Minibinder substitutions against a RelE/ParE family toxin

An arginine stands on a helix of the target, a charged landmark beside a stretch of mostly nonpolar side chains. The target is a type II toxin-antitoxin system RelE/ParE family toxin from Sphingosinicellaceae, and its partner is an 81-residue minibinder. The structures and binding effects described here, however plausible, are computed predictions and not measurements.

Target sequence: MPRLRLTAATRRDLDAIYDHGFVTFGQATADRYAAMLVATAQSLLAFPLMGPEVPGRNPPLRRFSAESHVIYYRPDADGILVTRVLHARMATRGRV

Starting binder sequence: MSEEKERYGVVLISDKDDGIYMLVILNLDKGKARMIDVKNEEEALEVIKEKEGIELKSLEELAFKLMTEEEALELLKEVMQ

A model of the two together, with the target as the first chain:
């Protein structure tokens, strides 16, 4: 059965995103944003190869933008592994 | 005639107490998702047409996934352990 799995780094990313949303906009908004992120990631199980590849990554890494964040993930035999969820500004880090 | 249509998916996240919907619209070719609030399916179809240029008779034409906000948050809890 394909499954959505998170790295420890992703769990920390999601905690930080939720905490910021809660403090800034309140629980209802933070809940909805978190629901959006996880629903987006879950949907990638149906189309794991649709996210564009991140150039130059080994092993191969894919990305999918969701509002202000980018979900980085790898398809694998068990479904997908989300490796990071970064703000879109941070997602351009490493460009020259 | 060259056809280059972007492929879309829609996830409808509904409040199980009713009448409030959050759409997550995925552009599968660009790898991008947006979140839009709507009050019902009729408004959802109208917003999708206006914002994404996609004309649908029902959300089932995209046949993506319906889940409540509660179900999405429970899934999140499960994957966060």
């Amino acid at each position: 059965m394909p499954r959505l799995r998170l790295t420890a780094a992703t769990r920390r990313d999601l905690d930080a995103i939720y905490d910021h949303g809660f403090v800034t906009f309140g629980q209802a908004t933070a809940d909805r944003y978190a629901a959006m992120l996880v629903a987006t990631a879950q949907s990638l199980l149906a189309f794991p190869l649709m996210g564009p590849e991140v150039p130059g990554r080994n092993p191969p890494l894919r990305r999918f933008s969701a509002e202000s964040h980018v979900i980085y993930y790898r398809p694998d035999a068990d479904g997908i592994l989300v490796t990071r969820v970064l703000h879109a500004r941070m997602a351009t880090r490493g460009r020259v | 005639m060259s056809e280059e249509k972007e492929r879309y998916g829609v996830v409808l996240i509904s409040d199980k107490d009713d009448g409030i919907y959050m759409l997550v619209i995925l552009n599968l070719d660009k790898g991008k998702a947006r979140m839009i609030d709507v009050k019902n399916e009729e408004e959802a179809l109208e917003v999708i047409k206006e914002k994404e240029g996609i004309e649908l008779k029902s959300l089932e034409e995209l046949a993506f996934k319906l889940m409540t906000e509660e179900e999405a948050l429970e899934l999140l809890k499960e994957v966060m352990q």

That arginine, target Arg32, starts in a salt bridge with binder Asp37. The binder's third strand forms backbone hydrogen bonds with target Ser65 and Glu67, its second strand covers target Met36 and Phe64, and its second helix runs past target Ala35 and Val38 toward Leu4, Leu6 and Leu14. All substitutions are in the binder, and each trial is compared with the working design, the best one so far.

Trial 1 makes p.Leu26Phe in the second strand, where leucine rests against target Phe64. The variant is predicted to bind the target worse, and Leu26 stays. No reliable model of the complex emerges, so it is only an inference that the aromatic ring fits this space poorly.

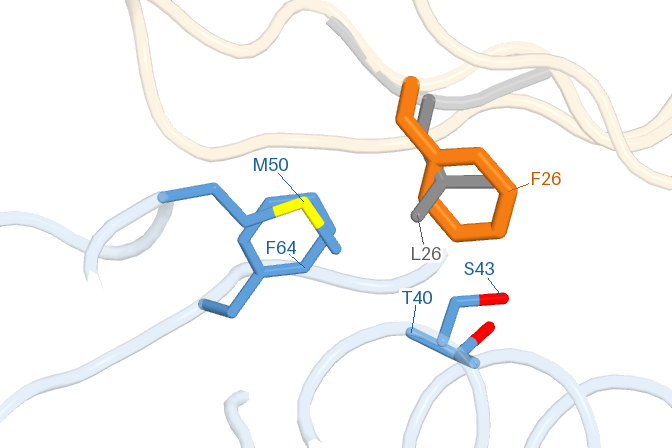
The p.Leu26Phe site, with the old side chain in gray, the new one in orange, and target Thr40, Ser43, Met50 and Phe64 in blue. Throughout, dashed lines are the polar contacts of just the one model drawn; the description keeps to bonds found in a majority of the models.

Trial 2 makes p.Leu62Pro at a loop leucine with no lasting target contact. In summary, p.Leu62Pro is a predicted improvement, and it enters the working design. The proline lies against target Phe47. Its ring suits an aromatic face and restricts the backbone, so it may both add nonpolar contact and steady the loop.

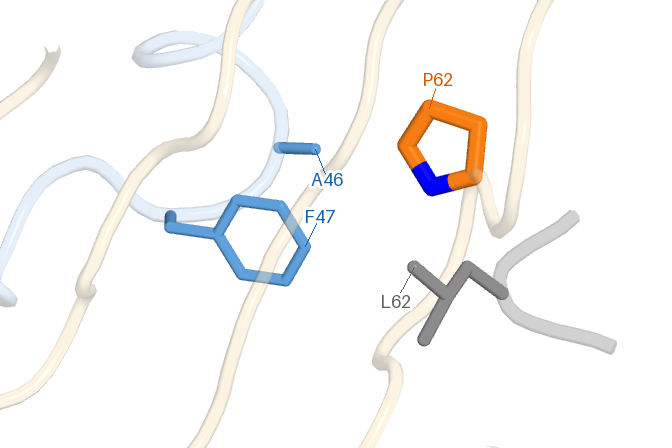
The p.Leu62Pro site with target Ala46 and Phe47, the old binder overlaid on the new pose.

Trial 3 makes p.Met80Arg near the end of the second helix, where methionine nestles among target Leu6, Arg11 and Leu14. This substitution makes the binder's predicted binding far worse and is dropped. The binder cannot be placed with confidence. A positive charge is probably unwelcome beside leucines and another arginine.

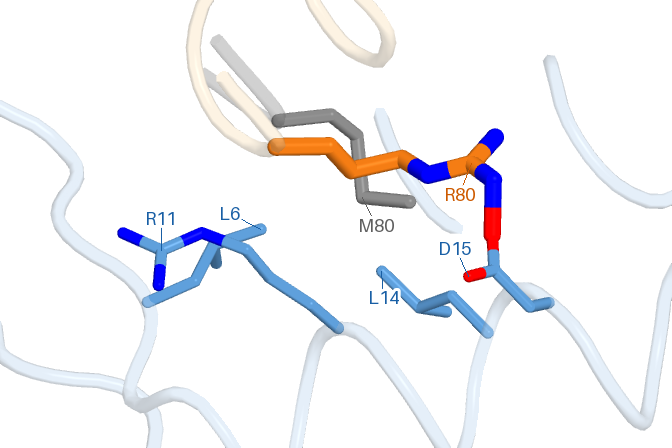
The p.Met80Arg site with target Leu6, Arg11, Leu14 and Asp15.

Trial 4 makes p.Met80Asp, replacing the same methionine in the same patch. The variant is predicted to bind far worse, and Met80 stays. Aspartate only grazes target Arg11, although binder Leu76 now reaches target Leu14. Since both charges fare badly, the position likely needs a long nonpolar side chain.

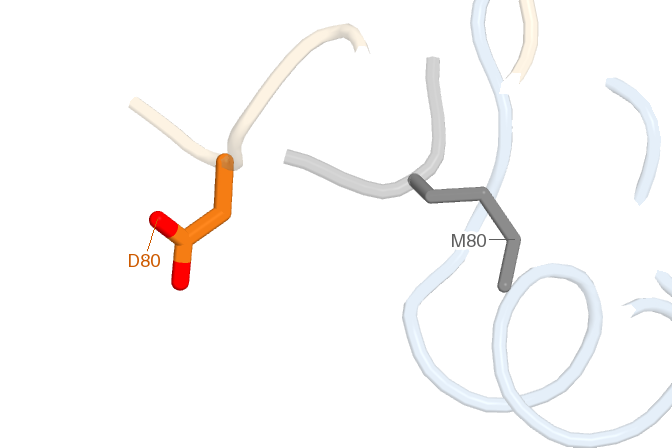
The p.Met80Asp site, the old binder overlaid on the new pose, with no target residue near enough to draw.

Trial 5 combines p.Ala33Asn + p.Arg34Lys + p.Leu73Asn. In the third strand, Ala33 touches target Phe64 and Ala66 and pairs its backbone with Ser65 and Glu67, while binder Arg34 brushes target Glu67. In the second helix, Leu73 covers target Asp31, Ala34 and Ala35. The combination is a predicted setback and is discarded. Asn33 adds a hydrogen bond to target Thr40 but loses Phe64, Lys34 still brushes target Glu67, and Asn73 has no stable contact. Binder Glu69 and Met80 also lose contacts. Lost nonpolar packing is a plausible cause, but no single substitution can be blamed.

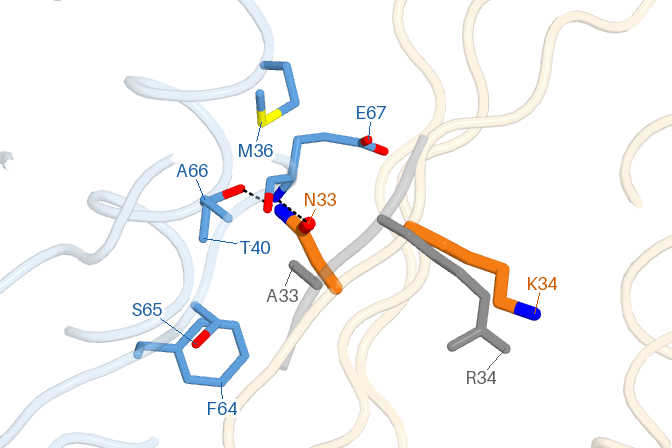
The p.Ala33Asn + p.Arg34Lys sites with target Met36, Thr40, Phe64, Ser65, Ala66 and Glu67.

Trial 6 makes p.Glu55Asp, shortening an acidic loop residue that has no regular contact with the target. The substitution makes the binder bind better in the prediction and is kept. Asp55 also stays off the target, so the contacts do not explain the gain.

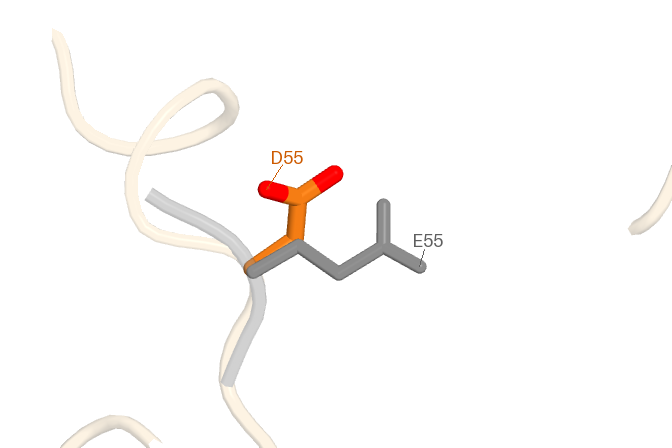
The p.Glu55Asp site, with no target residue near enough to draw.

Trial 7 makes p.Leu45Ile in the first helix, away from the interface. The variant is predicted to bind better and becomes the working design. Ile45 does not engage the target, but binder Asp37 regains its salt bridge with target Arg32. Meanwhile, binder Met22 and Val24 leave target Met36, and binder Pro62 leaves target Phe47. The branched side chain may adjust the binder's own packing, though these mixed changes give no clear explanation.

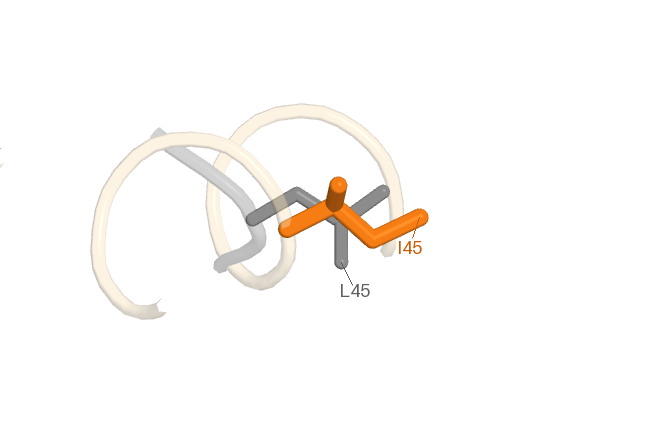
The p.Leu45Ile site, with no target residue near enough to draw.

Trial 8 makes p.Leu73Pro at the helical leucine covering target Asp31, Ala34 and Ala35. In summary, this is a large predicted setback, and Leu73 stays. Proline holds none of those contacts. Others rearrange, and binder Gly31 loses a hydrogen bond to target Ser65. Lacking the amide hydrogen that a helix uses, proline probably distorts the second helix as well as removing the leucine's packing.

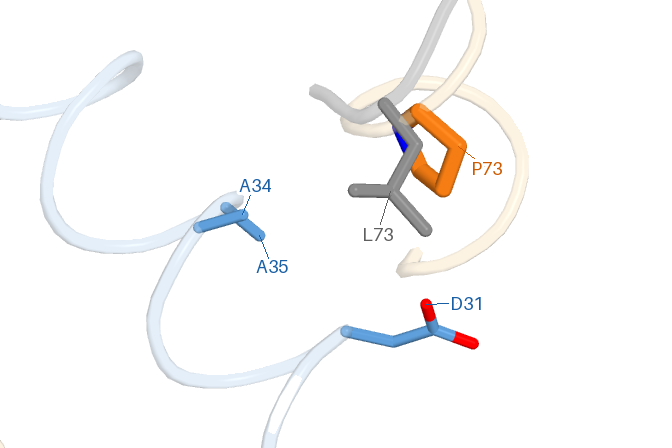
The p.Leu73Pro site with target Asp31, Ala34 and Ala35.

Trial 9 makes p.Lys5Asn at a loop lysine with no persistent target contact. The substitution leaves predicted binding about the same and is not kept. Asn5 is likewise unengaged, which may explain the indifference, even though binder Pro62 returns to target Phe47.

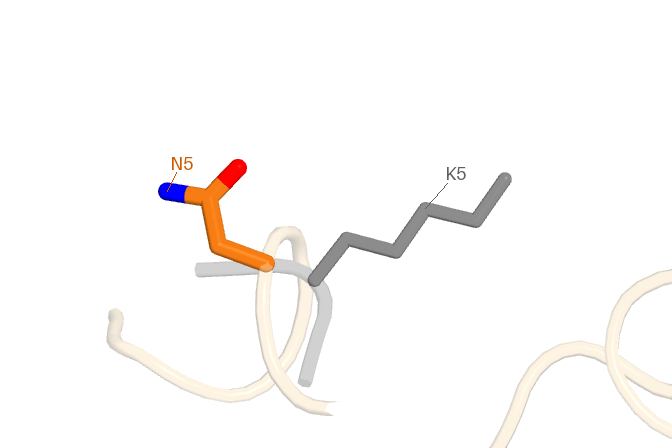
The p.Lys5Asn site, with no target residue near enough to draw.

Trial 10 combines p.Arg34Lys + p.Glu69Leu + p.Val79Leu. Arg34 skims target Glu67, Glu69 lies against target Arg32 close to the like-charged Asp31, and Val79 meets target Leu4 and Leu6. The variant is predicted to bind better, and all three substitutions are carried forward. Lys34 still skims target Glu67, Leu69 keeps target Arg32, and Leu79 keeps both target leucines. Binder Ile20 and Val24 gain target Arg32 and Met36 respectively, while binder Leu73 loses target Ala34. Relief of charge repulsion at position 69 and fuller nonpolar packing at 79 are both plausible, but neither is isolated.

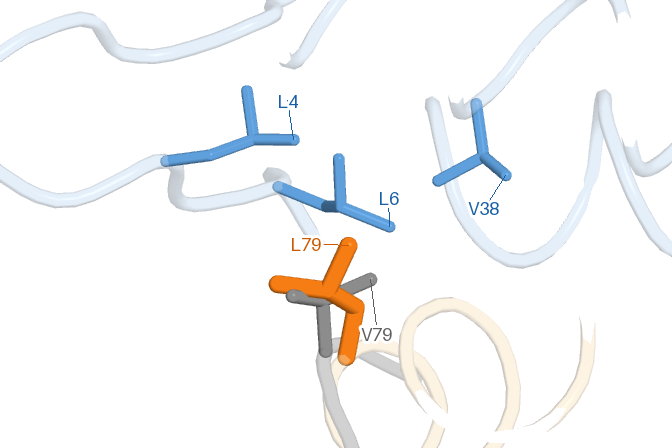
The p.Val79Leu site with target Leu4, Leu6 and Val38.

Trial 11 makes p.Met22Leu in the second strand, where methionine lies along target Arg32. This is a neutral change in the prediction, and Met22 stays. Leucine keeps the contact, and binder Ile13 picks up target Ala35. Either nonpolar side chain seems able to cover the arginine's hydrocarbon stem.

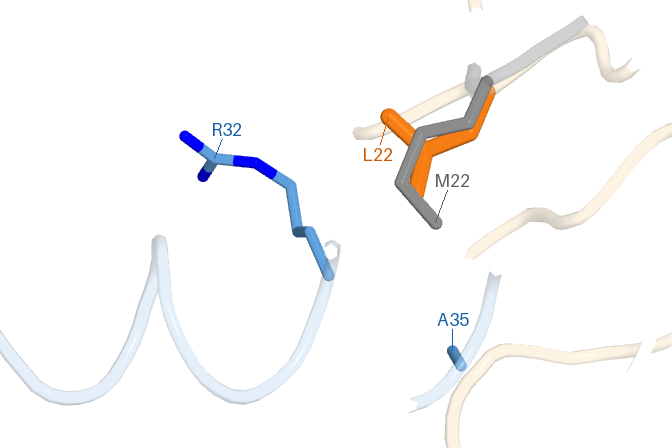
The p.Met22Leu site with target Arg32 and Ala35.

Trial 12 makes p.Lys16Glu, reversing the charge of a loop residue with no settled target partner. The binder is expected to bind about as before, and Lys16 stays. Glutamate finds no partner either, so charge here probably matters little.

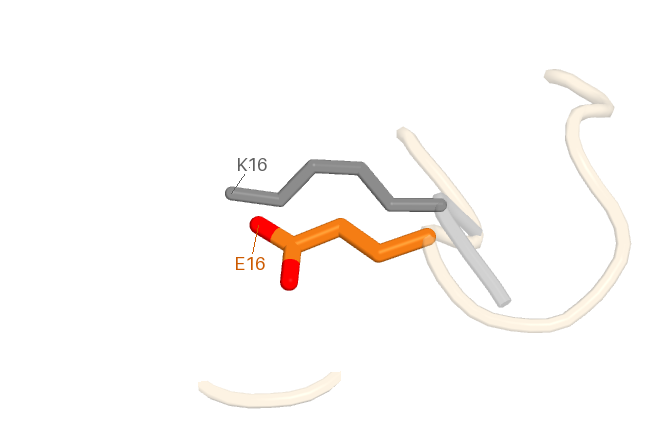
The p.Lys16Glu site, with no target residue near enough to draw.

Trial 13 repeats p.Lys5Asn on the updated working design, where Lys5 is still off the interface. The variant is predicted to bind about as well and is not adopted. Asn5 again forms no lasting contact, consistent with a tolerant loop position.

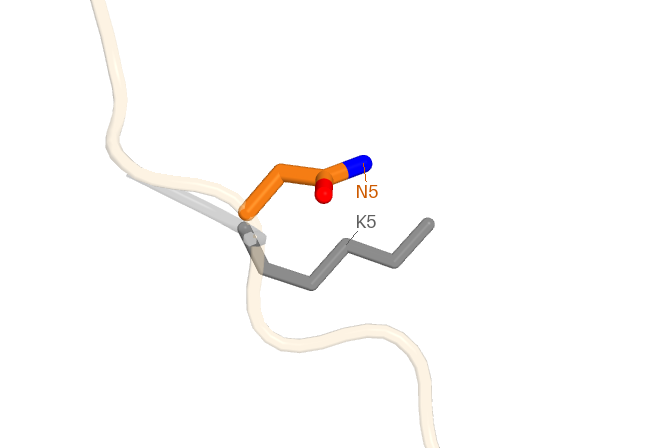
The p.Lys5Asn site in trial 13, with no target residue near enough to draw.

Trial 14 combines p.Glu61Thr + p.Lys65Thr + p.Met80Lys. Loop residue Glu61 has no stable target contact, Lys65 in the fourth strand grazes target Gln42, and Met80 rests on target Arg11 and Leu14. In summary, the set is a predicted setback and is dropped. Thr61 reaches target Phe47, and Thr65 is unengaged. Lys80 keeps target Arg11 and forms a salt bridge with target Asp15 but gives up Leu14. Binder Ile20 also loses target Arg32. The earlier charged replacements make position 80 a likely contributor, although this trial cannot separate the substitutions.

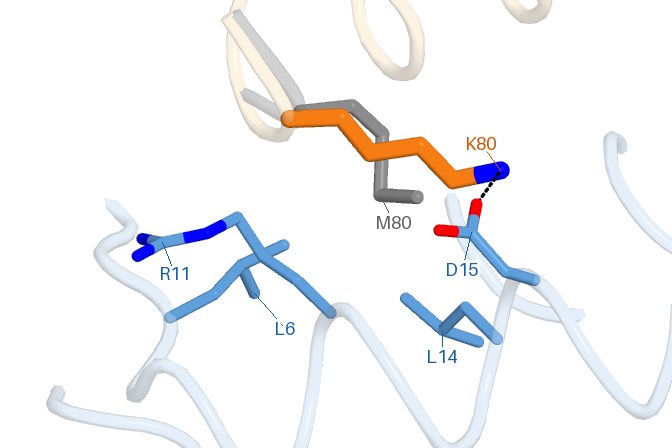
The p.Met80Lys site with target Leu6, Arg11, Leu14 and Asp15.

Trial 15 combines p.Gly9Ala + p.Lys16Glu + p.Met22Leu. Gly9 in the first strand and Lys16 have no regular target contact, while Met22 meets target Arg32. Together the substitutions make little difference to predicted binding, and none is kept. Ala9 touches target Phe47, Glu16 stays free, and Leu22 keeps target Arg32. Binder Val11 and Ile13 gain target Ala39 and Ala35 respectively. Since the other two substitutions are neutral alone, the alanine's new contact seems to add little.

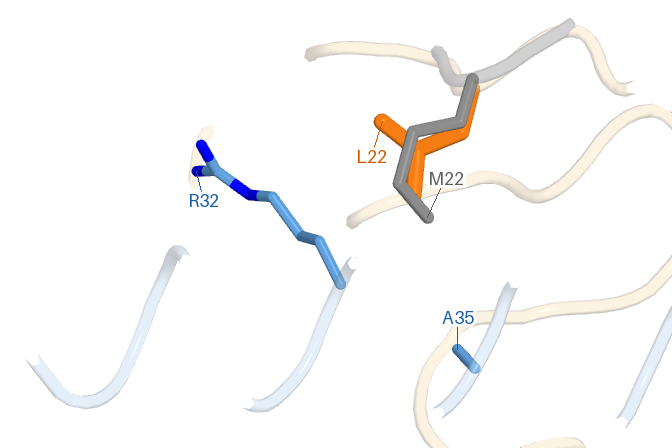
The p.Met22Leu site in trial 15, with target Arg32 and Ala35.

Trial 16 makes p.Leu26Ile, where leucine now contacts target Thr40 and Phe64. The variant is predicted to bind worse, and Leu26 stays. Isoleucine keeps target Phe64 but loses Thr40. Binder Gly31 also loses a hydrogen bond to target Ser65, and binder Leu73 leaves target Ala35, despite new contacts from the first strand. Taken with the phenylalanine trial, this suggests that leucine's shape matters as well as its nonpolar character.

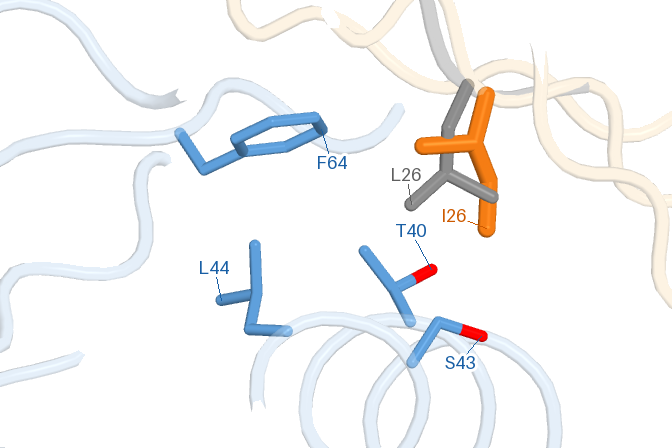
The p.Leu26Ile site with target Thr40, Ser43, Leu44 and Phe64.

Trial 17 makes p.Lys32Asn in the third strand, where lysine only brushes target Phe64 and Ser65. The computed result is a neutral change, and Lys32 stays. Asparagine makes the same light contacts, while binder Ala33 loses target Phe64. Strand side chains alternate in direction, so this one probably points away from the packed face.

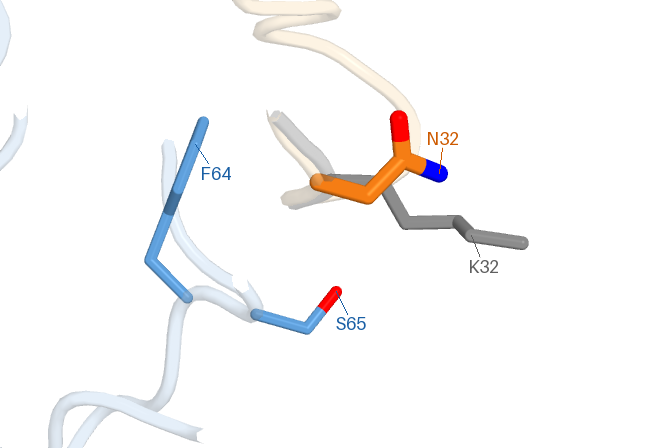
The p.Lys32Asn site with target Phe64 and Ser65.

Trial 18 makes p.Ala33Val at the alanine that touches target Phe64 and Ala66 and pairs its backbone with Ser65 and Glu67. The substitution makes the binder bind worse in the prediction, and Ala33 stays. Valine keeps the side-chain contacts and adds target Thr40, but backbone pairing with target Glu67 disappears, as does a hydrogen bond from binder Gly31 to target Ser65. The extra bulk likely pries the strands apart, which would also fit the altered pairing seen with asparagine.

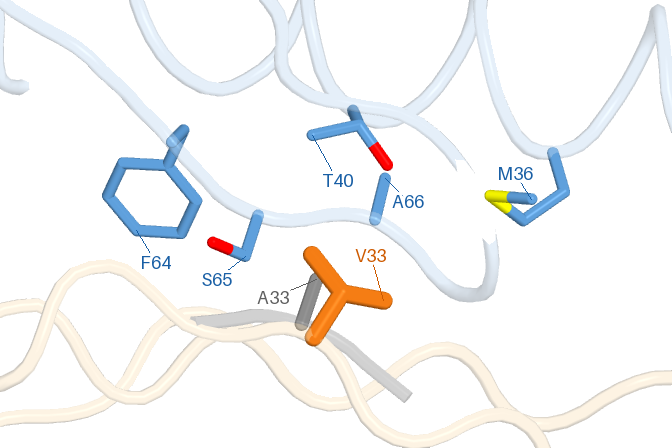
The p.Ala33Val site with target Met36, Thr40, Phe64, Ser65 and Ala66.

The best design overall comes from trial 10 and carries p.Arg34Lys + p.Leu45Ile + p.Glu55Asp + p.Leu62Pro + p.Glu69Leu + p.Val79Leu. It is predicted to bind far better than the starting design, and its interface is modelled with confidence.

Final binder sequence: MSEEKERYGVVLISDKDDGIYMLVILNLDKGKAKMIDVKNEEEAIEVIKEKEGIDLKSLEEPAFKLMTLEEALELLKELMQ

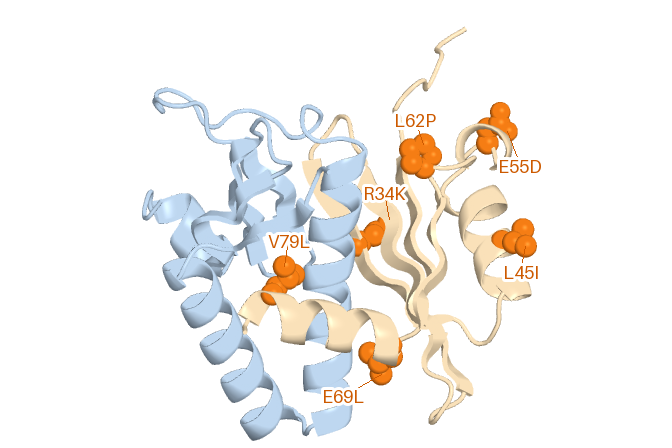
The whole final complex, with the target in pale blue, the binder in pale orange, and side chains that differ from the start as orange spheres.

The predictions favor a binder that pairs a strand with target Ser65 and Glu67 through Gly31, Ala33 and Met35, with a small side chain at 33. Beside it, they favor leucine at binder 26 against target Thr40 and Phe64, and proline at 62 near target Phe47. The second helix does best with a nonpolar face: Leu73 on target Asp31 and Ala35, Leu75 and Leu76 on target Val38, and Met80 on target Arg11 and Leu14. Leucines at 69 and 79 fit this pattern, though they are supported only as part of a combination. Target Arg32 ends up against binder Ile20, Met22 and Leu69, with salt bridges to binder Asp15 and Asp18. Binder Ile45 and Asp55 are favored for reasons the contacts leave open.

The predictions argue against charge at binder position 80, proline at 73, added bulk at 33, and phenylalanine or isoleucine at 26. In these models, a new hydrogen bond, salt bridge or side-chain contact does not appear to make up for disturbed strand pairing or lost packing at those positions.